# Designing a minibinder for MukE

The target is the chromosome partition protein MukE from Betaproteobacteria.

Target sequence: MNYLDRHFVDADLILRRGGHINRSNLSLYQFLIDNFDDFKTFYQGYQCELVQHSDGFFFLLSKGGLIPCRILPKTCVHLGMFIALKTRDPEITRSSGRISLFNLMQSIETSVPRETLQLVYAPKQRESTSDNRIAEEIRKALKTLADLRFIELQGDTIKPLEAINRFAELARHDNNPDEMSRLVLTEHKGVVFQAYEEESEEEVDEDRDENEGTD

Starting binder: MSEDEEDKIYYFKSNGDELKFKNKKSIEEFYEIIKSLADVAEDDLREHFEDLAEALQDALDEISR

Predicted starting complex, target first:
């Protein structure tokens, strides 16, 4: 594999940051198909598994020692699951696979109890300002999902990509009937999953309240 | 919740991905999220969200034990 090829550089920059290479990016996706064994061996040296998902996307599973694991806040997990749910709606087929931000916001408001929305998107906000904060946090979560290539975001138009199905699979157990997943008590250590490229924004939702000049 | 649980990380593993929680309250909040998704989902996706909600409830019950 030619490590100076632009396709290699583009793929590595996406995958290393916890992003996804979707079938919708046909040229880059095909490059990974053609060079899968080389990429797999390359990333094994970084204690990562390159996954080719049957729904048409690639991503890295990192053990966190050399390439940091990407950790998504609960806002991104909720929104990702919600968007994955919306891709099963026949209405999205009639919209050429696109969802308007306005329709997404309305769907969330009608589908999710207000107390739950505040707990997810504005947990420390006063009631008088919670609606603006919820909308702002949803927009921030959309940007994060787009940066990781779960969606495309163009203005107020959202196009779910194949990788959104990863959020549907978070809920799924039946593909691994003998695999047991259970909450395990571990000590909270401020784990090493920090991606140093993210110092400009930090992944902690608790700092959200300071953007308004309130605390 | 007890003070002893404040220093723990709870996680739920599914297909190589992890759902990580700082404390019991975070699990309770996520349970409500999953219940709301299950309420509007259909077919097999509803079953998946309901199964996850049950696993979260089981974890909450075990923590409270």
């Amino acid at each position: 594999m030619n490590y100076l090829d632009r396709h290699f550089v583009d793929a590595d920059l996406i995958l290393r940051r916890g992003g996804h290479i979707n079938r919708s990016n046909l040229s880059l996706y095909q490059f990974l198909i053609d060079n899968f064994d080389d990429f797999k061996t390359f990333y094994q040296g970084y204690q990562c598994e390159l996954v080719q998902h049957s729904d048409g996307f690639f991503f890295l599973l990192s053990k966190g020692g050399l390439i940091p694991c990407r950790i998504l806040p609960k806002t991104c997990v909720h929104l990702g699951m919600f968007i994955a749910l919306k891709t099963r709606d026949p209405e999205i087929t009639r919209s050429s696979g696109r969802i308007s931000l306005f329709n997404l916001m309305q769907s969330i408001e009608t589908s999710v109890p207000r107390e739950t929305l505040q707990l997810v998107y504005a947990p420390k906000q006063r009631e008088s300002t919670s609606d603006n904060r919820i909308a702002e946090e949803i927009r921030k979560a959309l940007k994060t999902l787009a940066d990781l290539r779960f969606i495309e975001l163009q203005g107020d138009t959202i196009k779910p990509l194949e990788a959104i199905n990863r959020f549907a699979e978070l809920a799924r157990h039946d593909n691994n009937p003998d695999e047991m997943s259970r909450l395990v008590l571990t000590e909270h250590k401020g784990v090493v999953f920090q991606a140093y490229e993210e110092e400009s924004e930090e992944e902690v939702d608790e700092d959200r309240d300071e953007n308004e000049g309130t605390d | 919740m007890s003070e002893d649980e404040e220093d723990k990380i709870y996680y739920f593993k599914s297909n190589g991905d992890e759902l990580k929680f700082k404390n019991k309250k975070s699990i309770e909040e996520f349970y409500e999220i999953i219940k709301s998704l299950a309420d509007v989902a259909e077919d097999d996706l509803r079953e998946h969200f309901e199964d996850l909600a049950e696993a979260l409830q089981d974890a909450l019950d075990e923590i409270s034990r």

All structures and binding changes described here are computed predictions, and none is confirmed by measurement.

## The binder's strands and neighbouring positions

Q: How does S14V/S36Y alter binding relative to the reference, the best design so far?

A: The predicted interaction is greatly diminished, with no reliable pose. In the reference, binder Ser14 hydrogen-bonds to the backbone of target Glu169, Leu170 and Arg172, while Ser36 only grazes the target. Valine has no hydroxyl for such bonds, which may explain the loss.

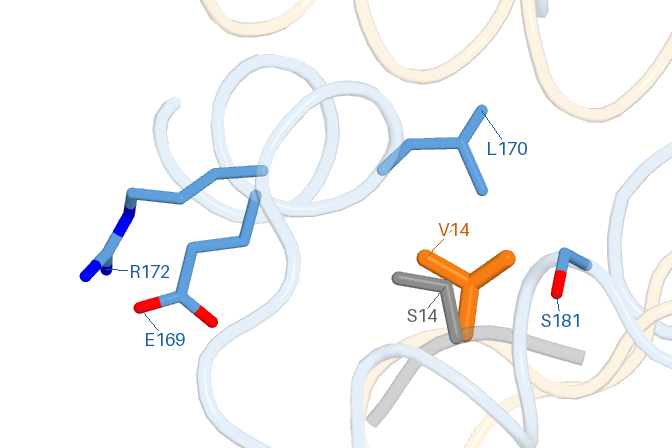
S14V beside target Glu169, Leu170 and Arg172, with the old side chain gray, the new one orange and target residues blue. The close-ups each come from a single predicted structure, whose polar contacts are dashed; the text counts only contacts that most of the models share.

Q: True or false: D7E/F21Y would favor binding.

A: False; it is predicted to disfavor binding strongly, and the pose becomes uncertain. Binder Asp7 has no stable contact, whereas Phe21 rests on target Leu183. A hydroxyl may suit that greasy spot poorly.

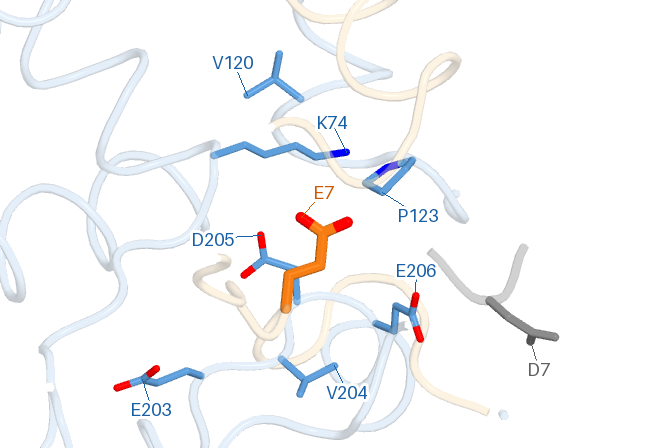
D7E overlaid on the reference pose, with target Lys74, Val120 and Pro123.

Q: What is the effect of Y11L/I33L/S36Y?

A: Unfavorable: predicted binding suffers. Binder Leu11 loses tyrosine's backbone hydrogen bond to target Val184, and Leu33 keeps target His78 but loses Val120. New contacts, from binder Tyr36 to target Pro113 and binder Leu52 to target Met180, apparently do not compensate. Since a pose survives with Tyr36, suspicion for the first step falls on S14V.

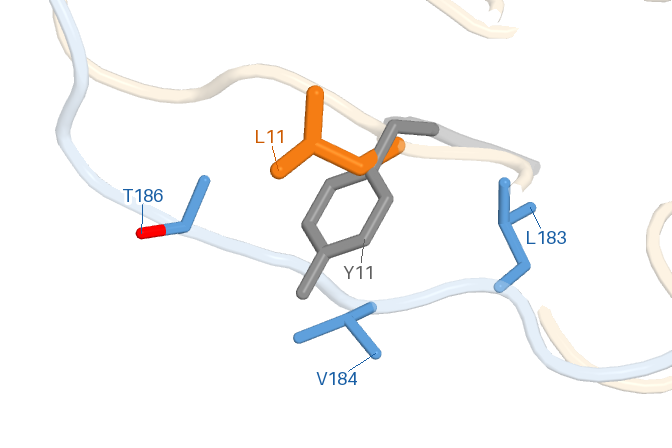
Y11L with target Leu183, Val184 and Thr186.

Q: How does D17Q/L37M rate as a modification?

A: Very harmful, most likely; no dependable pose emerges. Binder Asp17 forms a salt bridge with target Arg166 and touches Leu170, while binder Leu37 nestles against target Met81 and Phe82. Glutamine removes the charge and methionine reshapes a hydrophobic contact; either could matter.

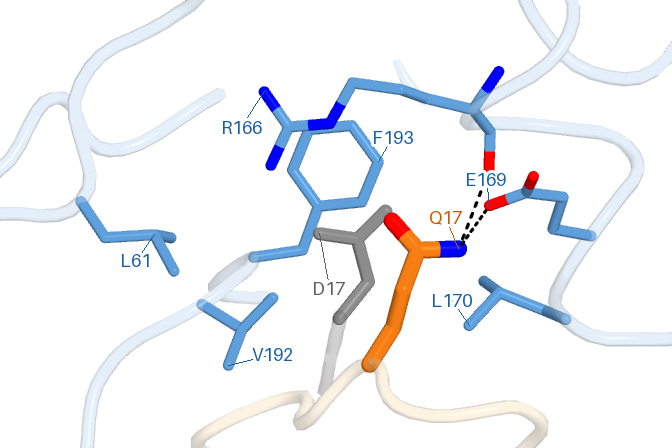
D17Q with target Arg166, Glu169 and Leu170.

Q: Should I expect N15Q/D17K to leave binding intact, or change it?

A: Expect a change, much for the worse, with the binder's placement unresolved. Binder Asn15 only brushes the target. Lys17 would bring a positive charge near target Arg166, so repulsion is a plausible cause.

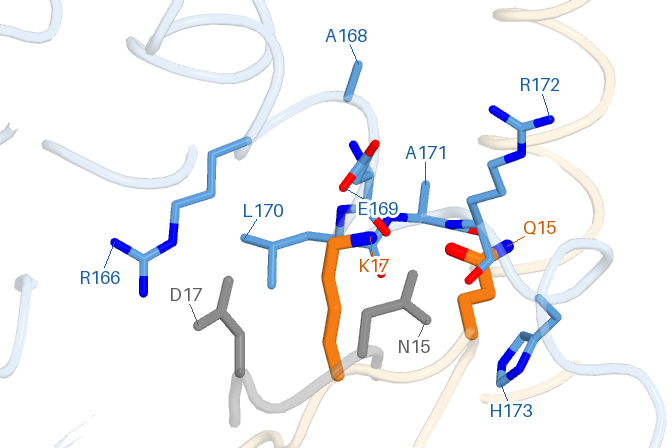
N15Q/D17K overlaid on the reference pose, near target Arg166, Glu169 and Arg172.

Q: How does K8Q/Y10W/F21Y alter the interaction?

A: It is sharply diminished in the model, which finds no convincing pose. Binder Lys8 lies against target Leu185 and Thr186, and binder Tyr10 against Leu183 and Leu185. Larger rings at positions 10 and 21 may crowd their shared partner, target Leu183.

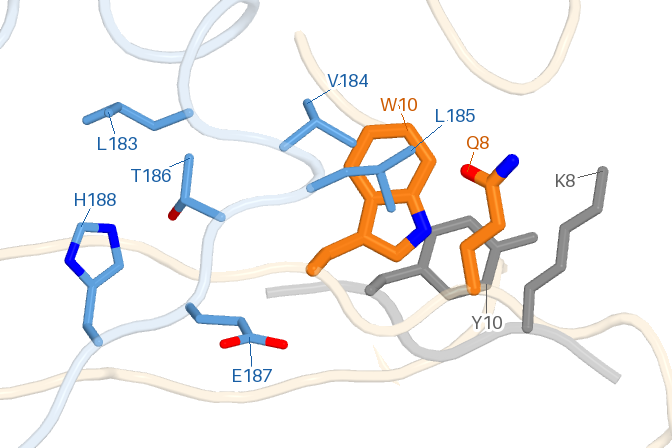
K8Q/Y10W with target Leu183, Leu185 and Thr186.

Q: True or false: Y10N/D17E/V40Y would favor binding.

A: False; predicted binding falls steeply and the pose is unsettled. Binder Asn10 gives up the ring that covers two target leucines, and Tyr40 adds bulk where valine meets target Leu85 and Ser111. Keeping a negative charge at binder position 17 is not enough to rescue this combination.

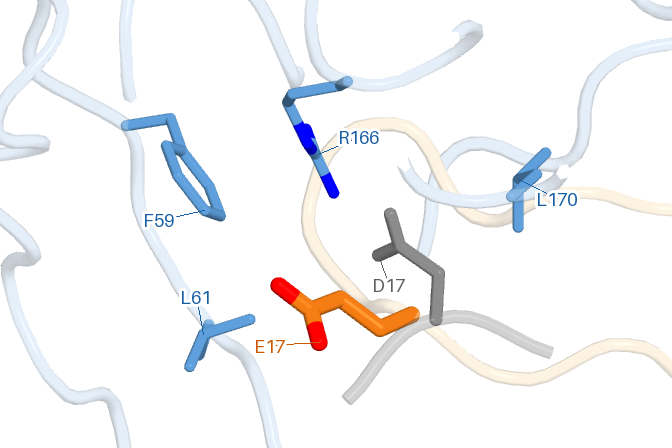
D17E with target Leu61, Arg166 and Leu170.

Q: How would you characterize K8E/I9V/F21Y?

A: Very unfavorable: modelled binding suffers, with no trustworthy pose. Binder Glu8 reverses a charge beside target Leu185 and Thr186, and Val9 trims a marginal contact. F21Y recurs in heavy losses, which makes it suspect, though it is never tested alone.

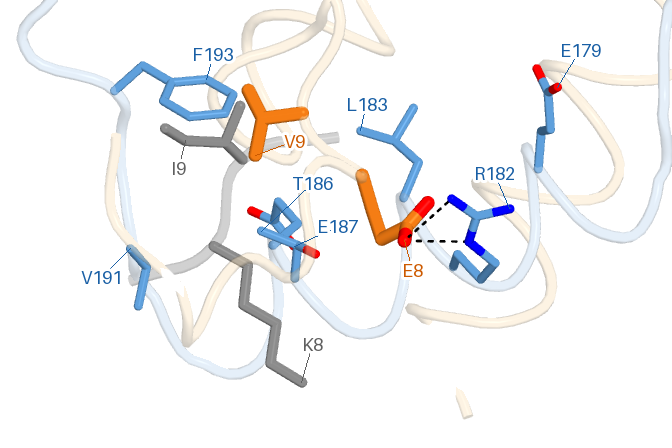
K8E/I9V with target Leu183, Thr186 and Glu187.

Q: How does Y11V/L45V rate?

A: Harmful, most likely. Binder Val11 keeps the backbone hydrogen bond to target Val184, but its side-chain contact moves from Val184 to Thr186. Binder Val45 still touches target Leu85 and Arg88 but loses Ala168. Both shorter side chains probably cover less hydrophobic surface.

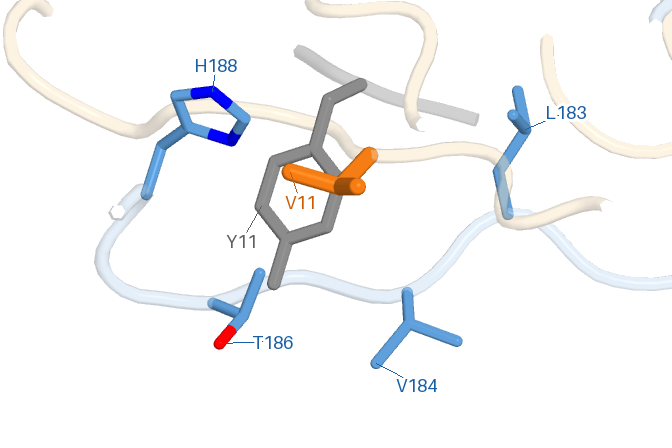
Y11V with target Leu183, Val184 and Thr186.

## The helical face and the strands beside it

Q: Should I expect N15G/F30N/L45M to change binding?

A: Yes, much for the worse in the prediction, which yields no firm pose. Binder Asn30 puts a small polar group where phenylalanine covers target Val77, a plausible cause. A more flexible loop from Gly15, or Met45 fitting differently against target Leu85, could also contribute.

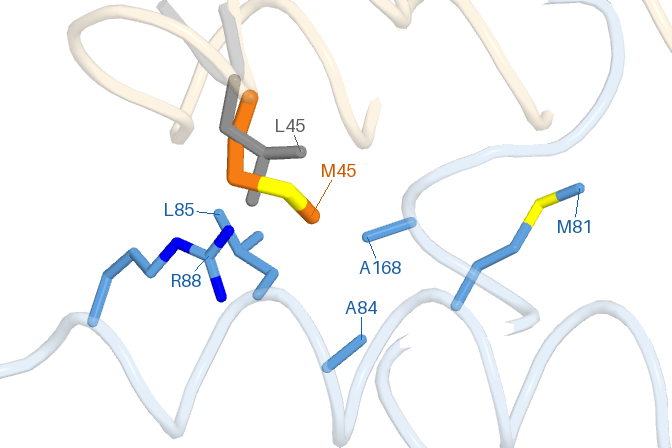
L45M with target Leu85, Arg88 and Ala168.

Q: How does E29R/I33M alter the interaction?

A: The computed interaction is greatly diminished and the pose indeterminate. Binder Glu29 pairs with target Lys74, an attraction that arginine would reverse. Met33 also replaces the branched side chain fitted against target His78 and Val120, so charge alone cannot be blamed.

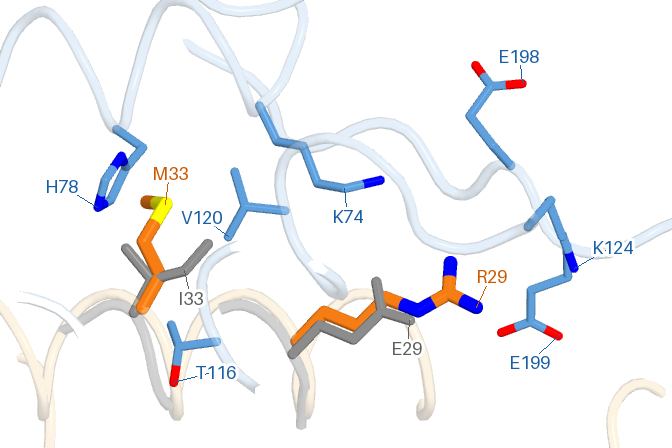
E29R/I33M with target Lys74, His78 and Val120.

Q: True or false: Y11H/F12Y/E29W would favor binding.

A: False; a large loss is predicted, with no clear placement. Binder His11 and Tyr12 add polarity where the strand lies along target Arg182, Leu183 and Val184, and Trp29 cannot form the salt bridge to target Lys74. Their effects cannot be separated.

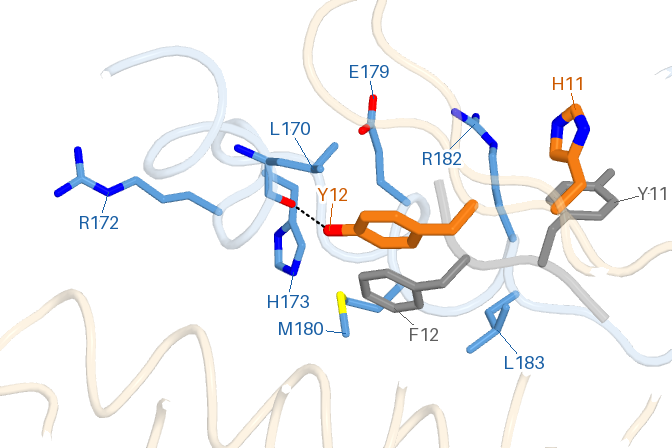
Y11H/F12Y with target Glu179, Arg182 and Leu183.

Q: What is the effect of D7A/I34Y?

A: Very unfavorable: predicted binding suffers and no pose is well supported. Binder Asp7 has no lasting partner, but Ile34 sits against target Met81, where a tyrosine ring may be too bulky.

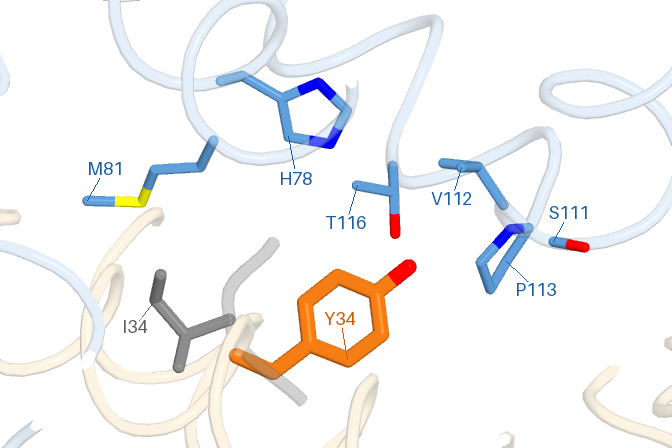
I34Y with target His78, Met81 and Pro113.

Q: How does K20I/F30I rate?

A: Very harmful, most likely, and the pose is again in doubt. Binder Lys20 only skims target Phe193, whereas Phe30 covers target Val77. Isoleucine keeps position 30 hydrophobic, so the ring's size or shape may matter.

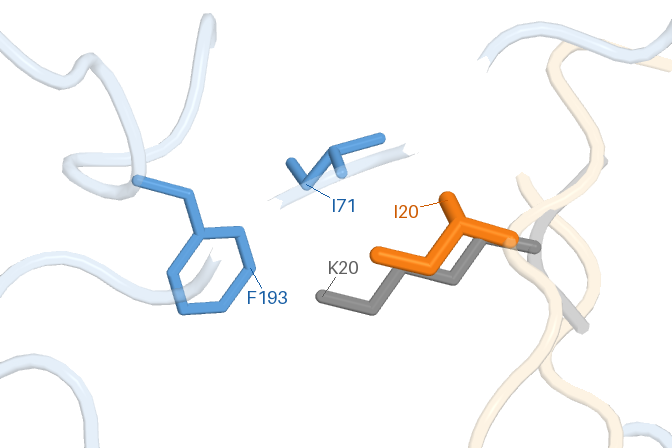
K20I overlaid on the reference pose, with target Ile71 and Phe193.

Q: Should I expect K13R/S26D/L52F to change binding?

A: Yes, for the better according to the model, and this becomes the reference. Binder Phe52 keeps leucine's contact with target Ala171 and adds His173. Binder Arg13 only grazes target Val184, and Asp26 has no steady partner. Elsewhere, binder Leu37 gains target His78 and Val40 gains Phe82, while Leu45 loses Ala168. The larger ring may fill the interface better, though no mutation is isolated.

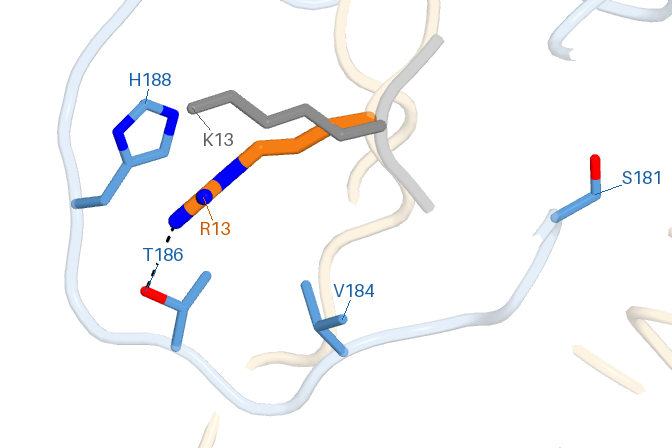
K13R with target Ser181, Val184 and Thr186.

## The hairpin and its surroundings

Q: How does D17F/E18V alter the interaction?

A: The predicted interaction is greatly enhanced, and both mutations join the reference. Binder Phe17 trades the salt bridge to target Arg166 for contacts with Leu72, Phe150, Arg166, Phe167 and Leu170. Binder Val18 touches target Cys69, Ile71 and Phe193, and its backbone now bonds to Leu72 instead of Phe193.

The pose shifts: binder Tyr11 gains target Ile71 and Phe193, and Arg13 also reaches Phe193, while binder Glu29 loses its bridge to target Lys74. Covering this largely hydrophobic patch seems worth more than the lost charge pairs.

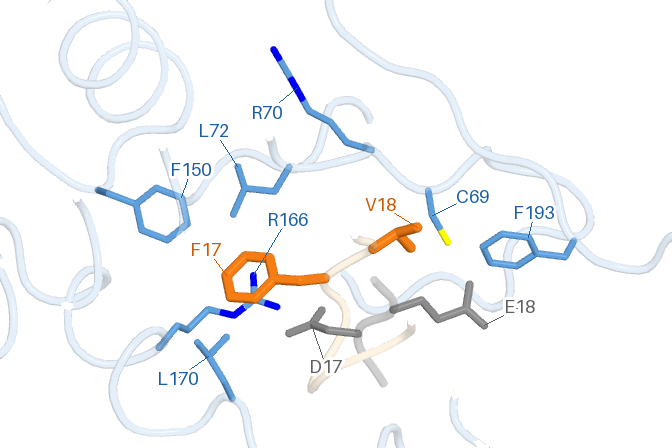
D17F/E18V with target Cys69, Leu72, Phe150, Leu170 and Phe193.

Q: True or false: R13K/E29K/S36P would favor binding.

A: False; predicted binding is about the same, so the reference stays. Binder Lys13 keeps the backbone bond to target Arg182 but loses the salt bridge to Glu179 that Arg13 now makes. Binder Lys29 still touches target Leu119, and Pro36 meets Val112. Reversing the charge at position 29 may be tolerated because its bridge is already gone.

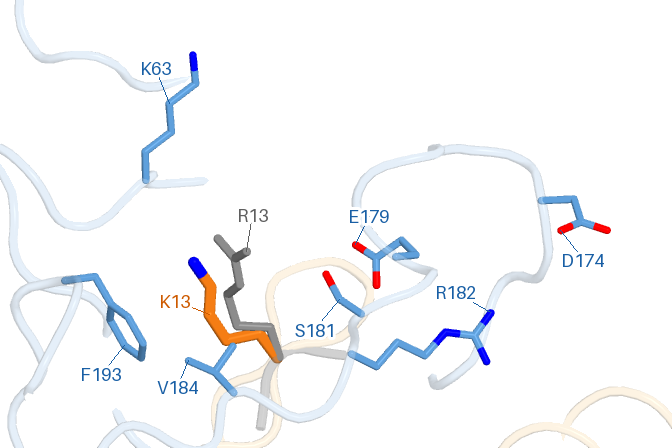
R13K with target Glu179, Arg182 and Phe193.

Q: How would you characterize R13Y/F17V/E62I?

A: Neutral: computed binding is essentially unaltered, and the reference stands. Binder Val17 retains only target Leu72 and Leu170. Binder Tyr13 leaves target Glu179 and Arg182 to touch Cys69 and hydrogen-bond to the Ser62 backbone. Binder Ile62 swaps a hydrogen bond to target Ser181 for contact with Leu183. Gains may offset losses, or a small hydrophobic residue may suffice at position 17.

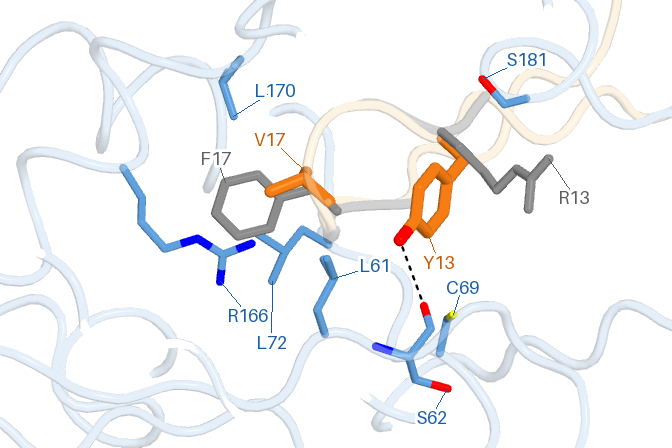
R13Y/F17V with target Ser62, Cys69, Leu72 and Leu170.

## The whole interface

The best design carries K13R/D17F/E18V/S26D/L52F and is predicted to bind far better than the start.

Final binder: MSEDEEDKIYYFRSNGFVLKFKNKKDIEEFYEIIKSLADVAEDDLREHFEDFAEALQDALDEISR

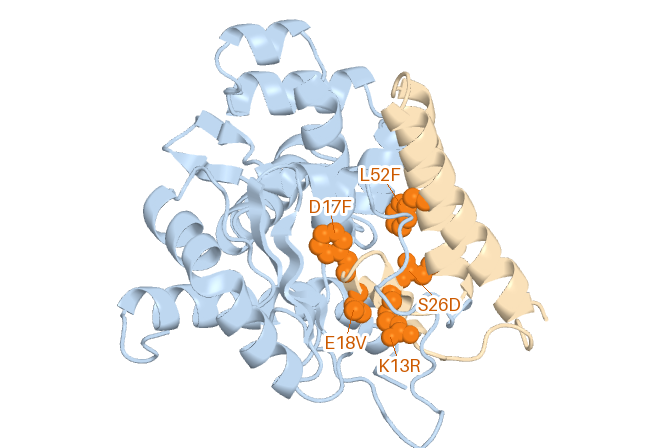
The final complex, with the target pale blue, the binder pale orange and side chains that differ from the start as orange spheres.

The predictions favor hydrophobic side chains at binder positions 17 and 18, facing target Ile71, Leu72, Leu170 and Phe193, with backbone pairing from binder Tyr11, Arg13 and Val18. They also favor keeping the binder's aromatic Tyr10, Tyr11, Phe12 and Phe21, and the Ser14 hydroxyl that bonds to the target Leu170 backbone.

On the helices, the models favor binder Phe30, Ile33, Ile34, Leu37, Leu45 and Phe52 over the nonpolar surface around target Val77, Met81 and Leu85. The final model has salt bridges from binder Arg13, Lys20 and Asp26 to target Glu179, Glu197 and Lys74, respectively, though positions 13 and 29 tolerate change.

The predictions argue against valine at binder position 14, tyrosine at 21 or 34, and smaller side chains at 10, 11 or 30. Each warning is tentative, because these mutations are only tested in combination.